The target was glucose-6-phosphate 1-epimerase from Kickxellaceae.

Target sequence: MSVEKINSSDGSLERIILKGQNKSSVEIYLYGATVTSWKSGGRERLFLSSQAKLDGSKAIRGGIPLVFPQFGPGELPQHGFARTRKWEFLDAFEHGESMVAQFRLTENEETLASKWPYKFILNYTVDLTATTLSTIIKYENTDTREFSFTSLMHTYFRVPDISSTVVRGLEGSLYANKITGADNVAEDRENVMIAENEDRVYINVPDTVSIKYGKEQVSVRRFNFEDVVLWNPWAEKAAEMSDFGDNEFKNMICVEPGTVSNRISLRPGQVISCGQLLAVNDVLA

Starting minibinder sequence: MKIRLIFPEDDPKLLDIIGRFYKDRLKKIPADSVEVFYSKKDNELLFILFDKDDRVVSVKTKKVE

This is the structural model for those sequences.
């Protein structure tokens, strides 16, 4: 098990690679604290666009972008500032069967001059085992004022074929369809599949949602995130994005834990931890 | 170690399982606090351990069965 620190061409730290047991690994860019790769059993589990910009010029198109303090459009640029800032690397270490990396984001002059001008600490932890990846943000209000936010982990899962990919665990939930504008729609399908552009915000979701393709399955267990976003741009929207390969929609699905239907409010000094545990549960029998 | 339960139910069976798991597995881990989450649908506990600076140092799971 090992930690690799990789510098950019200007000599500054650019990314961290954790190598765990049984051909497991995770790669994290300091820009956005974005996980860009997760392997388990030697298999890549995340999607990263072949056209993604990894030079800090824009948000990384793939992996696990961190959305804070704003989901979607609003008074800040879309999805807020967390995914477009370089985070501080704190430490990386082995702990039992885990490899752990820790990152921090705080306010700066730009955020204090913005429409969301609050002091805060985000402590982001990536915990890798042979079969799991946990991503956890601890949010702290260090301001003297109460503030609120929306936040989400925009996970891009790599799949061999979107047309044969099934999402389970959403039956009995309600969703808002961001494409059609429909609201409070009941999800009554046990096996949710994607055959067109999908952008759905699910509420009342059970704690675990799973993604199945062939004999492989990844489960997404969330904690303190209330919602799950299901997204695939499909062909037309993918072609409109300069950072997304035109045909790559066939090889990804986003299942995104977040709190976006409501806002999280923190009084001065309050903290909350939110995140996900991703687990490989391949079905071989 | 400080233990925080992050779920609304006060189920004596869950508390007993948490207490045993803490004694057997968590007590020996150097950490300041633990937050405990429960998935009712999966019947599974999730433990997130923090150091004194509120940094995550370990993540553990336990099926309630």
């Amino acid at each position: 098990m090992s930690v690799e620190k990789i510098n950019s061409s200007d000599g500054s730290l650019e990314r961290i690679i954790l190598k765990g047991q049984n051909k497991s690994s995770v790669e994290i860019y300091l820009y956005g604290a974005t996980v860009t790769s997760w392997k388990s059993g030697g298999r890549e589990r995340l999607f990263l666009s072949s056209q993604a910009k990894l030079d800090g010029s824009k948000a990384i198109r793939g992996g696990i972008p961190l959305v804070f303090p704003q989901f979607g459009p609003g008074e800040l640029p879309q999805h807020g500032f967390a995914r477009t800032r370089k985070w501080e690397f704190l430490d990386a270490f082995e702990h039992g069967e885990s490899m752990v990396a820790q990152f921090r984001l705080t306010e700066n002059e730009e955020t204090l001059a913005s429409k969301w001008p609050y002091k805060f600490i985000l402590n982001y932890t990536v915990d890798l085992t042979a079969t799991t990846l946990s991503t956890i943000i601890k949010y702290e209000n260090t301001d003297t004022r109460e503030f609120s936010f929306t936040s989400l982990m925009h996970t891009y899962f790599r799949v061999p074929d979107i047309s044969s990919t099934v999402v389970r665990g959403l039956e009995g939930s309600l969703y808002a369809n961001k494409i059609t504008g429909a609201d409070n729609v009941a999800e009554d399908r046990e096996n949710v599949m994607i055959a067109e552009n999908e952008d759905r915000v699910y509420i009342n979701v059970p704690d675990t949602v799973s993604i199945k393709y062939g004999k492989e399955q990844v489960s997404v267990r969330r904690f303190n995130f209330e919602d799950v976003v299901l997204w695939n741009p499909w062909a037309e929207k993918a072609a409109e994005m300069s950072d997304f390969g035109d045909n790559e929609f066939k090889n990804m699905i986003c299942v995104e834990p977040g709190t976006v239907s409501n806002r999280i409010s923190l009084r001065p000094g309050q903290v909350i931890s939110c995140g996900q545990l991703l687990a490989v549960n391949d079905v071989l029998a | 170690m400080k233990i925080r339960l992050i779920f609304p139910e006060d189920d004596p069976k869950l508390l007993d399982i948490i207490g045993r798991f803490y004694k057997d597995r968590l007590k020996k881990i150097p950490a300041d606090s633990v937050e405990v989450f429960y998935s009712k649908k999966d019947n599974e506990l999730l433990f997130i351990l923090f150091d004194k600076d509120d940094r995550v140092v370990s993540v553990k799971t336990k099926k309630v069965e």

However plausible they seem, the structures and binding effects described here were computed, not measured.

Trial 1 made the replacement E35V in the binder's second strand, and computed binding went down. A charged glutamate gave way to a small hydrophobic side chain. Neither version could be placed reliably on the target, so there were no contacts to explain the difference. The starting design remained the current lead.

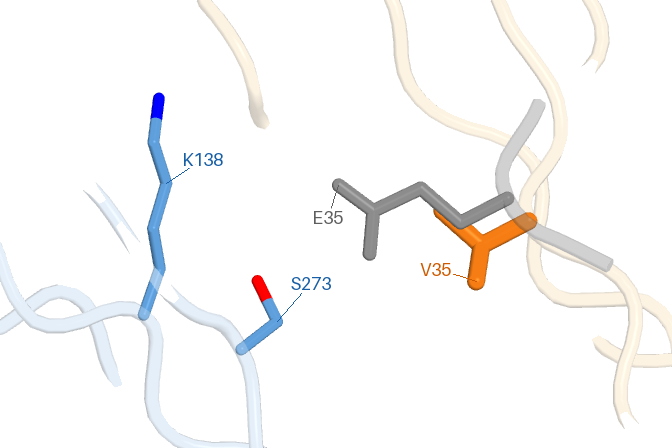
E35V near target Lys138 and Ser273, with the old side chain in gray, the new one in orange and target residues in blue. The close-ups each come from a single predicted structure, whose polar contacts are dashed; the text counts only contacts that most of the models share.

In trial 2, S58A in the fourth strand was predicted to strengthen binding greatly. With Ser58 the binder had no dependable placement, whereas with Ala58 it settled on the target, the methyl group just grazing target His95 and Asp127. Such light contact hardly explained so large a gain, though removing the hydroxyl may have spared the cost of burying a polar group. S58A was carried forward in the current lead.

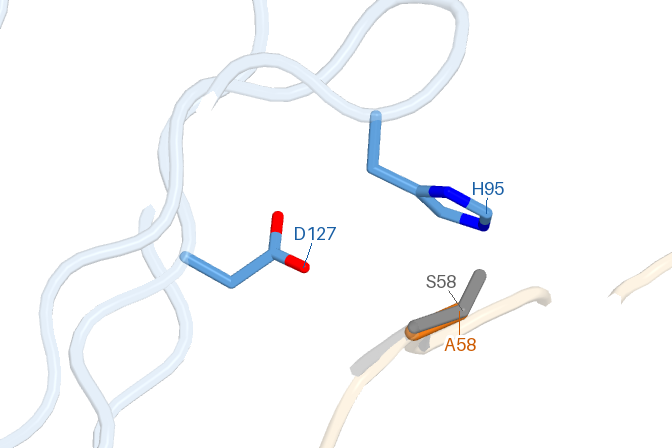
S58A beside target His95 and Asp127.

Trial 3 introduced E44R in the third strand, and the variant was predicted to bind far worse than the current lead. Binder Glu44 had held target Arg221 through both a backbone hydrogen bond and a salt bridge. Reversing the charge probably turned attraction into repulsion, and the binder no longer had a well-defined position. Glu44 was kept.

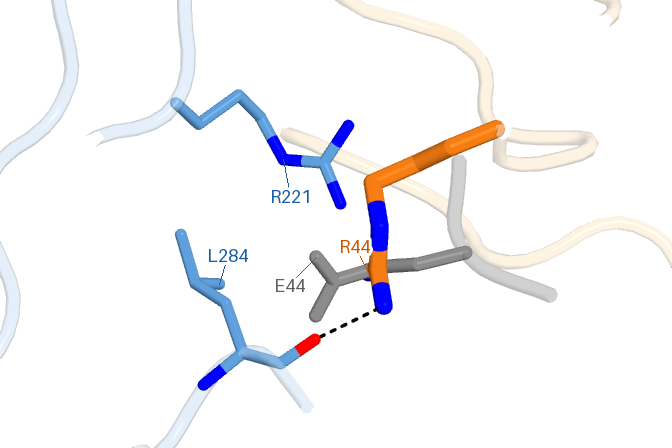
E44R with target Arg221 and Leu284.

With L46H, further along the third strand, computed binding fell steeply in trial 4. Binder Leu46 had rested against the ring of target Phe223, while the histidine variant gave no trustworthy complex. A flat, more polar imidazole was presumably a poor substitute for leucine's shape and hydrophobic surface. The current lead stood.

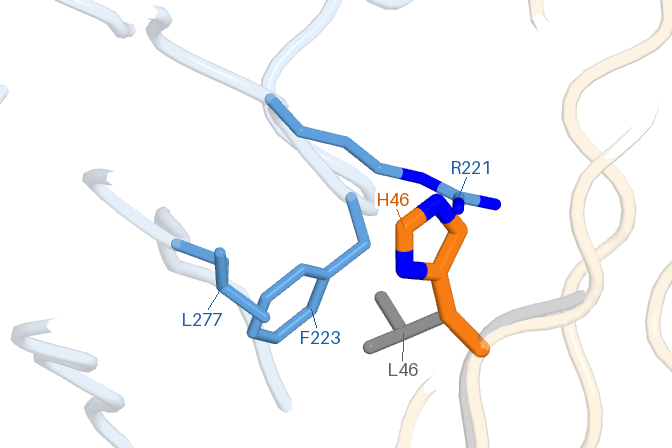
L46H laid onto the earlier design's pose, with target Arg221, Phe223 and Leu277.

Trial 5 tested F37Y in the second strand, which was predicted to weaken binding severely. Binder Phe37 had lain against target Phe223 and Asn224, and with tyrosine the binding arrangement became uncertain. The two side chains differ only by a hydroxyl, which may have lacked either room or a hydrogen-bond partner. The replacement was dropped.

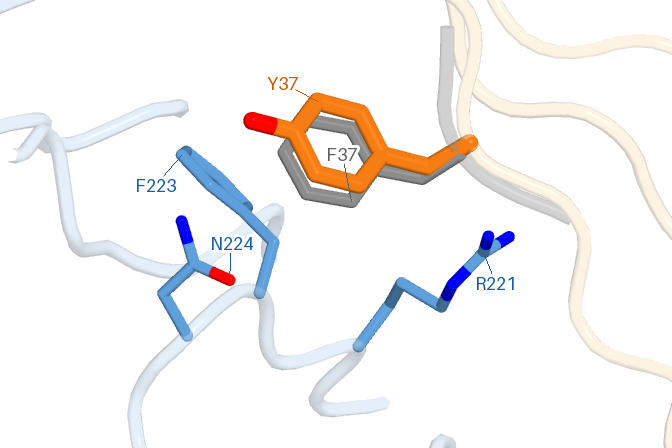
F37Y with target Arg221, Phe223 and Asn224.

The neighboring replacement Y38R, in trial 6, sent computed binding far down. Binder Tyr38 had only brushed target Asp207 and Arg221, yet the arginine variant could not be positioned with any certainty. Those faint contacts did not account for the size of the loss. A new positive charge near Arg221, or a role for the tyrosine in the binder's own fold, may have contributed. Tyr38 stayed.

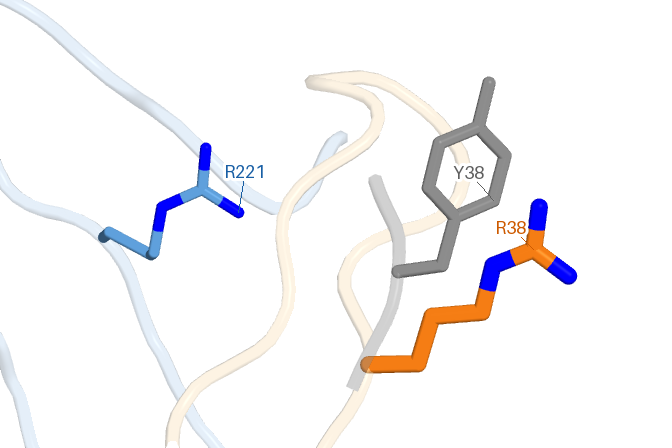
Y38R beside target Arg221.

Trial 7 returned to the third strand with L46V, and this design was predicted to bind much worse. The contact between binder Leu46 and target Phe223 gave way to an unresolved interface. Valine is hydrophobic but shorter than leucine, so it may have failed to reach the ring. Nonpolar character alone was apparently not enough, and the current lead was unchanged.

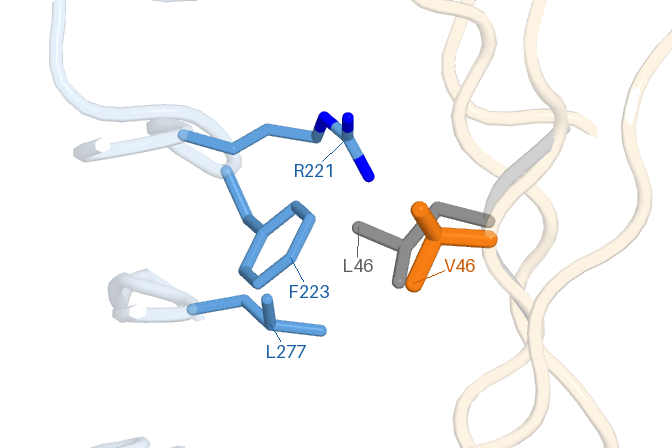
L46V with target Arg221, Phe223 and Leu277.

In trial 8, E44Y was predicted to weaken binding by a wide margin. Tyrosine could in principle have kept the backbone hydrogen bond to target Arg221, but not the salt bridge, and no reliable complex emerged. Since a neutral residue had now fared badly here as well as a positive one, loss of the negative charge was the likely common cause. Glu44 was again retained.

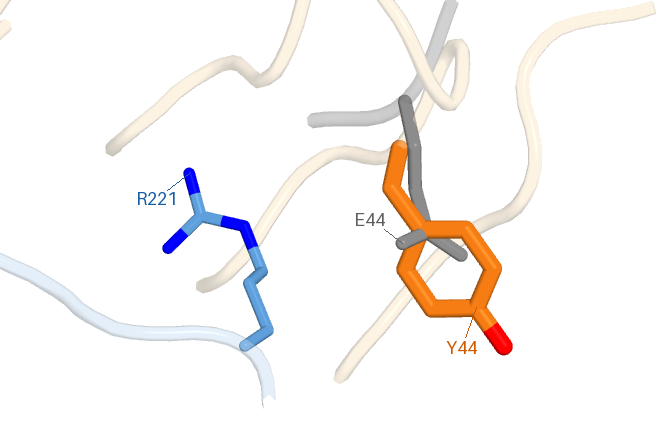
E44Y beside target Arg221.

Trial 9 made the replacement L46I, and computed binding dropped sharply. Isoleucine matches leucine in size and is similarly hydrophobic, but it branches closer to the backbone, and it too left the binder without a settled position. Together with histidine and valine, it suggested that the fit against target Phe223 depended on leucine's particular shape. The current lead kept Leu46.

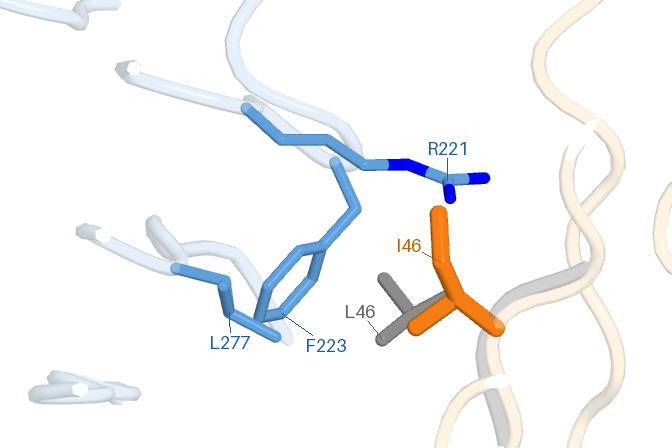
L46I laid onto the earlier design's pose, with target Arg221, Phe223 and Leu277.

Trial 10 placed D42E in the loop between the second and third strands, and the variant was predicted to bind better. Binder Asp42 had formed a hydrogen bond with target Thr208, whereas Glu42 leaned against that residue instead. Elsewhere, binder Ser39 lost its packing against target Asp207. The extra methylene may have offered Thr208 more surface while preserving the charge, although the contacts did not clearly explain a net gain. D42E joined S58A in the current lead.

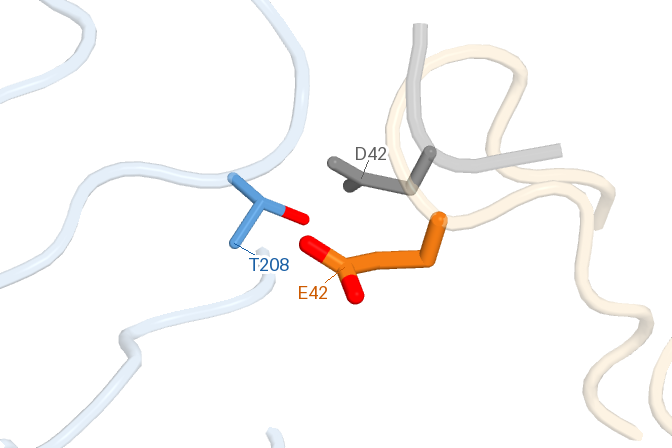
D42E beside target Thr208.

Trial 11 applied E44R to this updated design, and computed binding went down heavily. Binder Glu44 had still been making its salt bridge and backbone hydrogen bond with target Arg221, and arginine again left the complex ill-defined. The nearby Glu42 evidently could not make up for the reversed charge. The replacement was discarded.

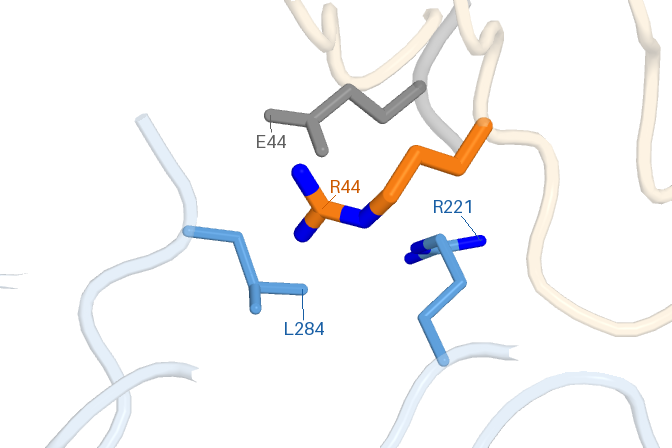
E44R in the Glu42 design, with target Arg221 and Leu284.

The third-strand replacement L45E, in trial 12, was predicted to weaken binding greatly. Binder Leu45 had made only glancing contact with target Arg221. A glutamate might have seemed a good partner for that arginine, but the variant had no credible placement. Neighboring side chains in a strand point in opposite directions, so Leu45 may have faced the binder's core, where a charge would be costly. Leu45 was kept.

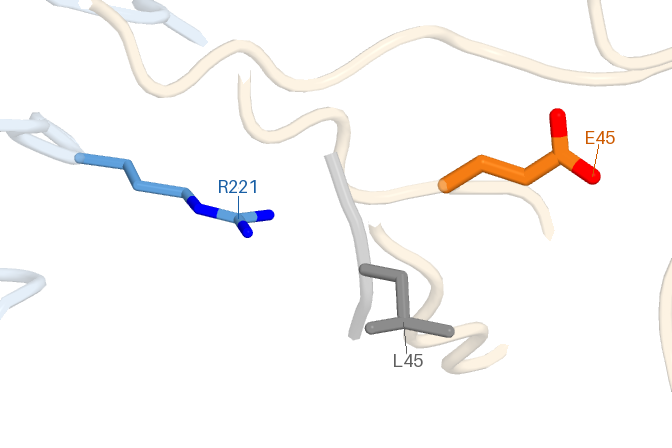
L45E laid onto the earlier design's pose, with target Arg221.

Trial 13 put V56Q in the loop before the fourth strand, giving a design predicted to bind far worse. Binder Val56 had made a backbone hydrogen bond to target Gln102 and nestled against Thr125 and Ile136. With glutamine, the binder's position became doubtful. A longer, polar side chain probably suited this largely nonpolar patch less well than compact valine. The current lead did not change.

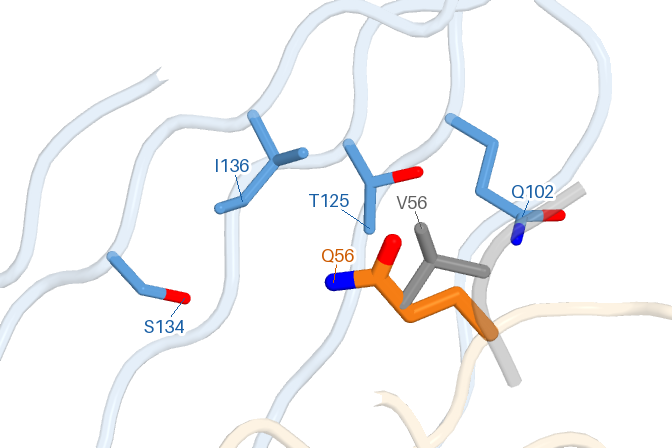
V56Q among target Gln102, Thr125, Ser134 and Ile136.

With F50I in the third strand, trial 14 brought a large fall in computed binding. Binder Phe50 had pressed against target Lys138, and the isoleucine variant found no convincing position. An aromatic ring offers a broad face to a lysine's hydrocarbon stem and can also attract its charge, which isoleucine was unlikely to reproduce. Phe50 stayed.

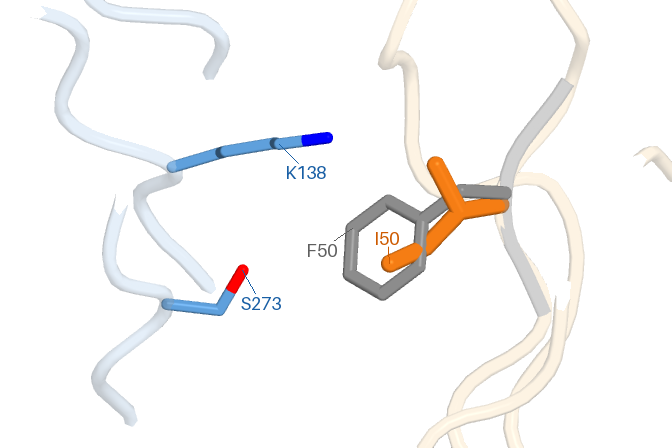
F50I with target Lys138 and Ser273.

Trial 15 repeated F37Y, now alongside Glu42, and the variant was predicted to bind much worse. In the current lead, binder Phe37 sat against target Phe223, and adding the hydroxyl once more made the interface uncertain. The same result in both designs supported the inference that this site preferred a wholly nonpolar ring. Tyrosine was not adopted.

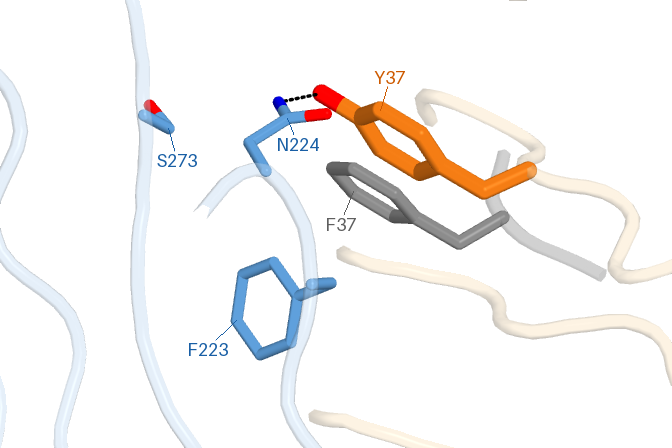
F37Y in the Glu42 design, with target Phe223, Asn224 and Ser273.

In trial 16, D54N in the loop between the third and fourth strands sent computed binding far up. Binder Asp54 had formed a salt bridge with target Lys138, but it also lay close to the like charge of target Glu140. Asn54 gave up the salt bridge and hydrogen-bonded to both residues, while keeping the packing against Lys138 and the backbone hydrogen bond to target Asn123. The neutral amide probably helped by removing the repulsion with almost no change in shape. D54N became part of the current lead.

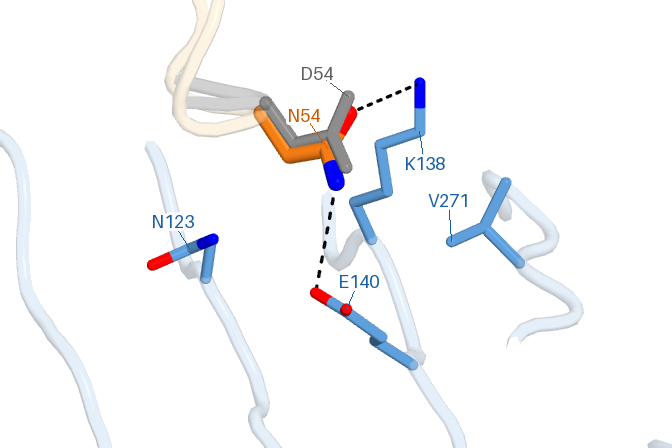
D54N among target Asn123, Lys138, Glu140 and Val271.

Trial 17 tested V59F in the fourth strand, which was predicted to weaken binding severely. Binder Val59 had rested on target Asp127, whereas Phe59 lay against target Ser134, Ile136, Phe223 and Leu277. Meanwhile, binder Lys60 lost its hydrogen bond to target His95, and binder Arg4 came near the like charge of target Lys138. The bulky ring may have reached the hydrophobic patch only by shifting the binder out of a better arrangement. Val59 was retained.

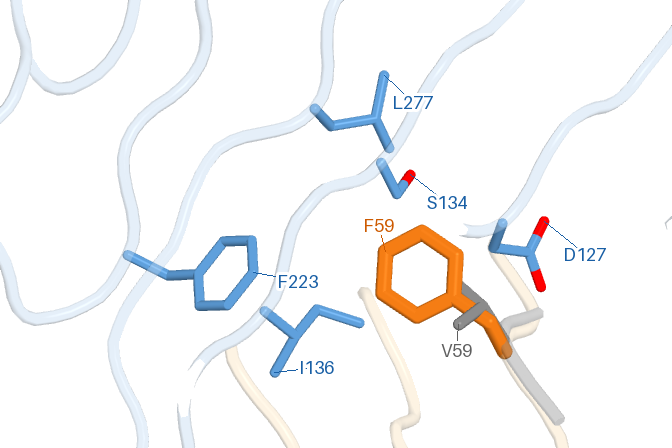
V59F with target Asp127, Ser134, Ile136, Phe223 and Leu277.

The best design overall carried D42E, D54N and S58A. It was predicted to bind far better than the starting design, and its interface was modelled with confidence.

Final minibinder sequence: MKIRLIFPEDDPKLLDIIGRFYKDRLKKIPADSVEVFYSKKENELLFILFDKDNRVVAVKTKKVE

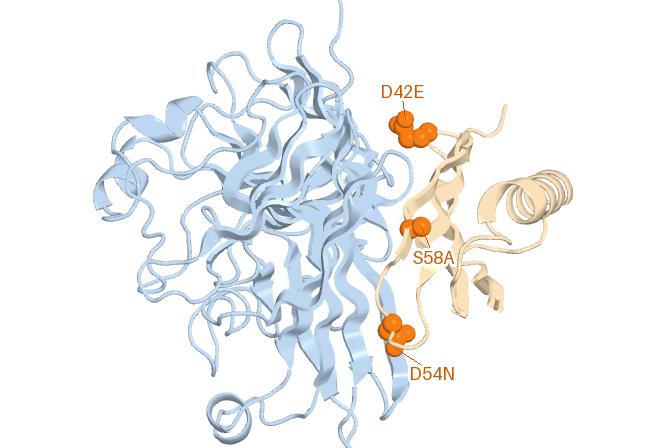
The whole final complex, with the target in pale blue, the binder in pale orange and the side chains that differ from the start as orange spheres.

Against this target, the predictions favored closely fitted hydrophobic side chains over a surface made mostly of strands. Binder Phe37, Leu46 and Ile48 gathered around target Phe223, binder Ile48 and Val56 covered target Ile136, and binder Phe50 lay against target Lys138. Among the residues tried, the preferences were phenylalanine at 37 and 50, leucine at 46, valine at 56 and 59, and a small alanine at 58 beside target His95. Position 48 was never varied.

Around this patch, the predictions favored polar groups matched to all their neighbors. Target Arg221 called for an acidic residue at binder position 44, while the oppositely charged target pair Lys138 and Glu140 was better served by a neutral amide at 54. Glutamate was preferred to aspartate at 42, next to target Thr208. In the final model, binder Glu35 formed a salt bridge with target Lys138 and a hydrogen bond with Ser273, a possible reason to keep it acidic. Backbone hydrogen bonds tied binder Lys40 and Glu44 to target Asp207 and Arg221, and binder Asp53, Asn54 and Val56 to target Asn123 or Gln102.

The changes to avoid, according to the predictions, were removing the negative charge at 44, adding polarity at 37, 46 or 56, altering the branching at 46, losing the ring at 50 and adding bulk at 59. Charged replacements for binder Tyr38 and Leu45 were also strongly disfavored, so light contact with the target did not mean that a position was free to change.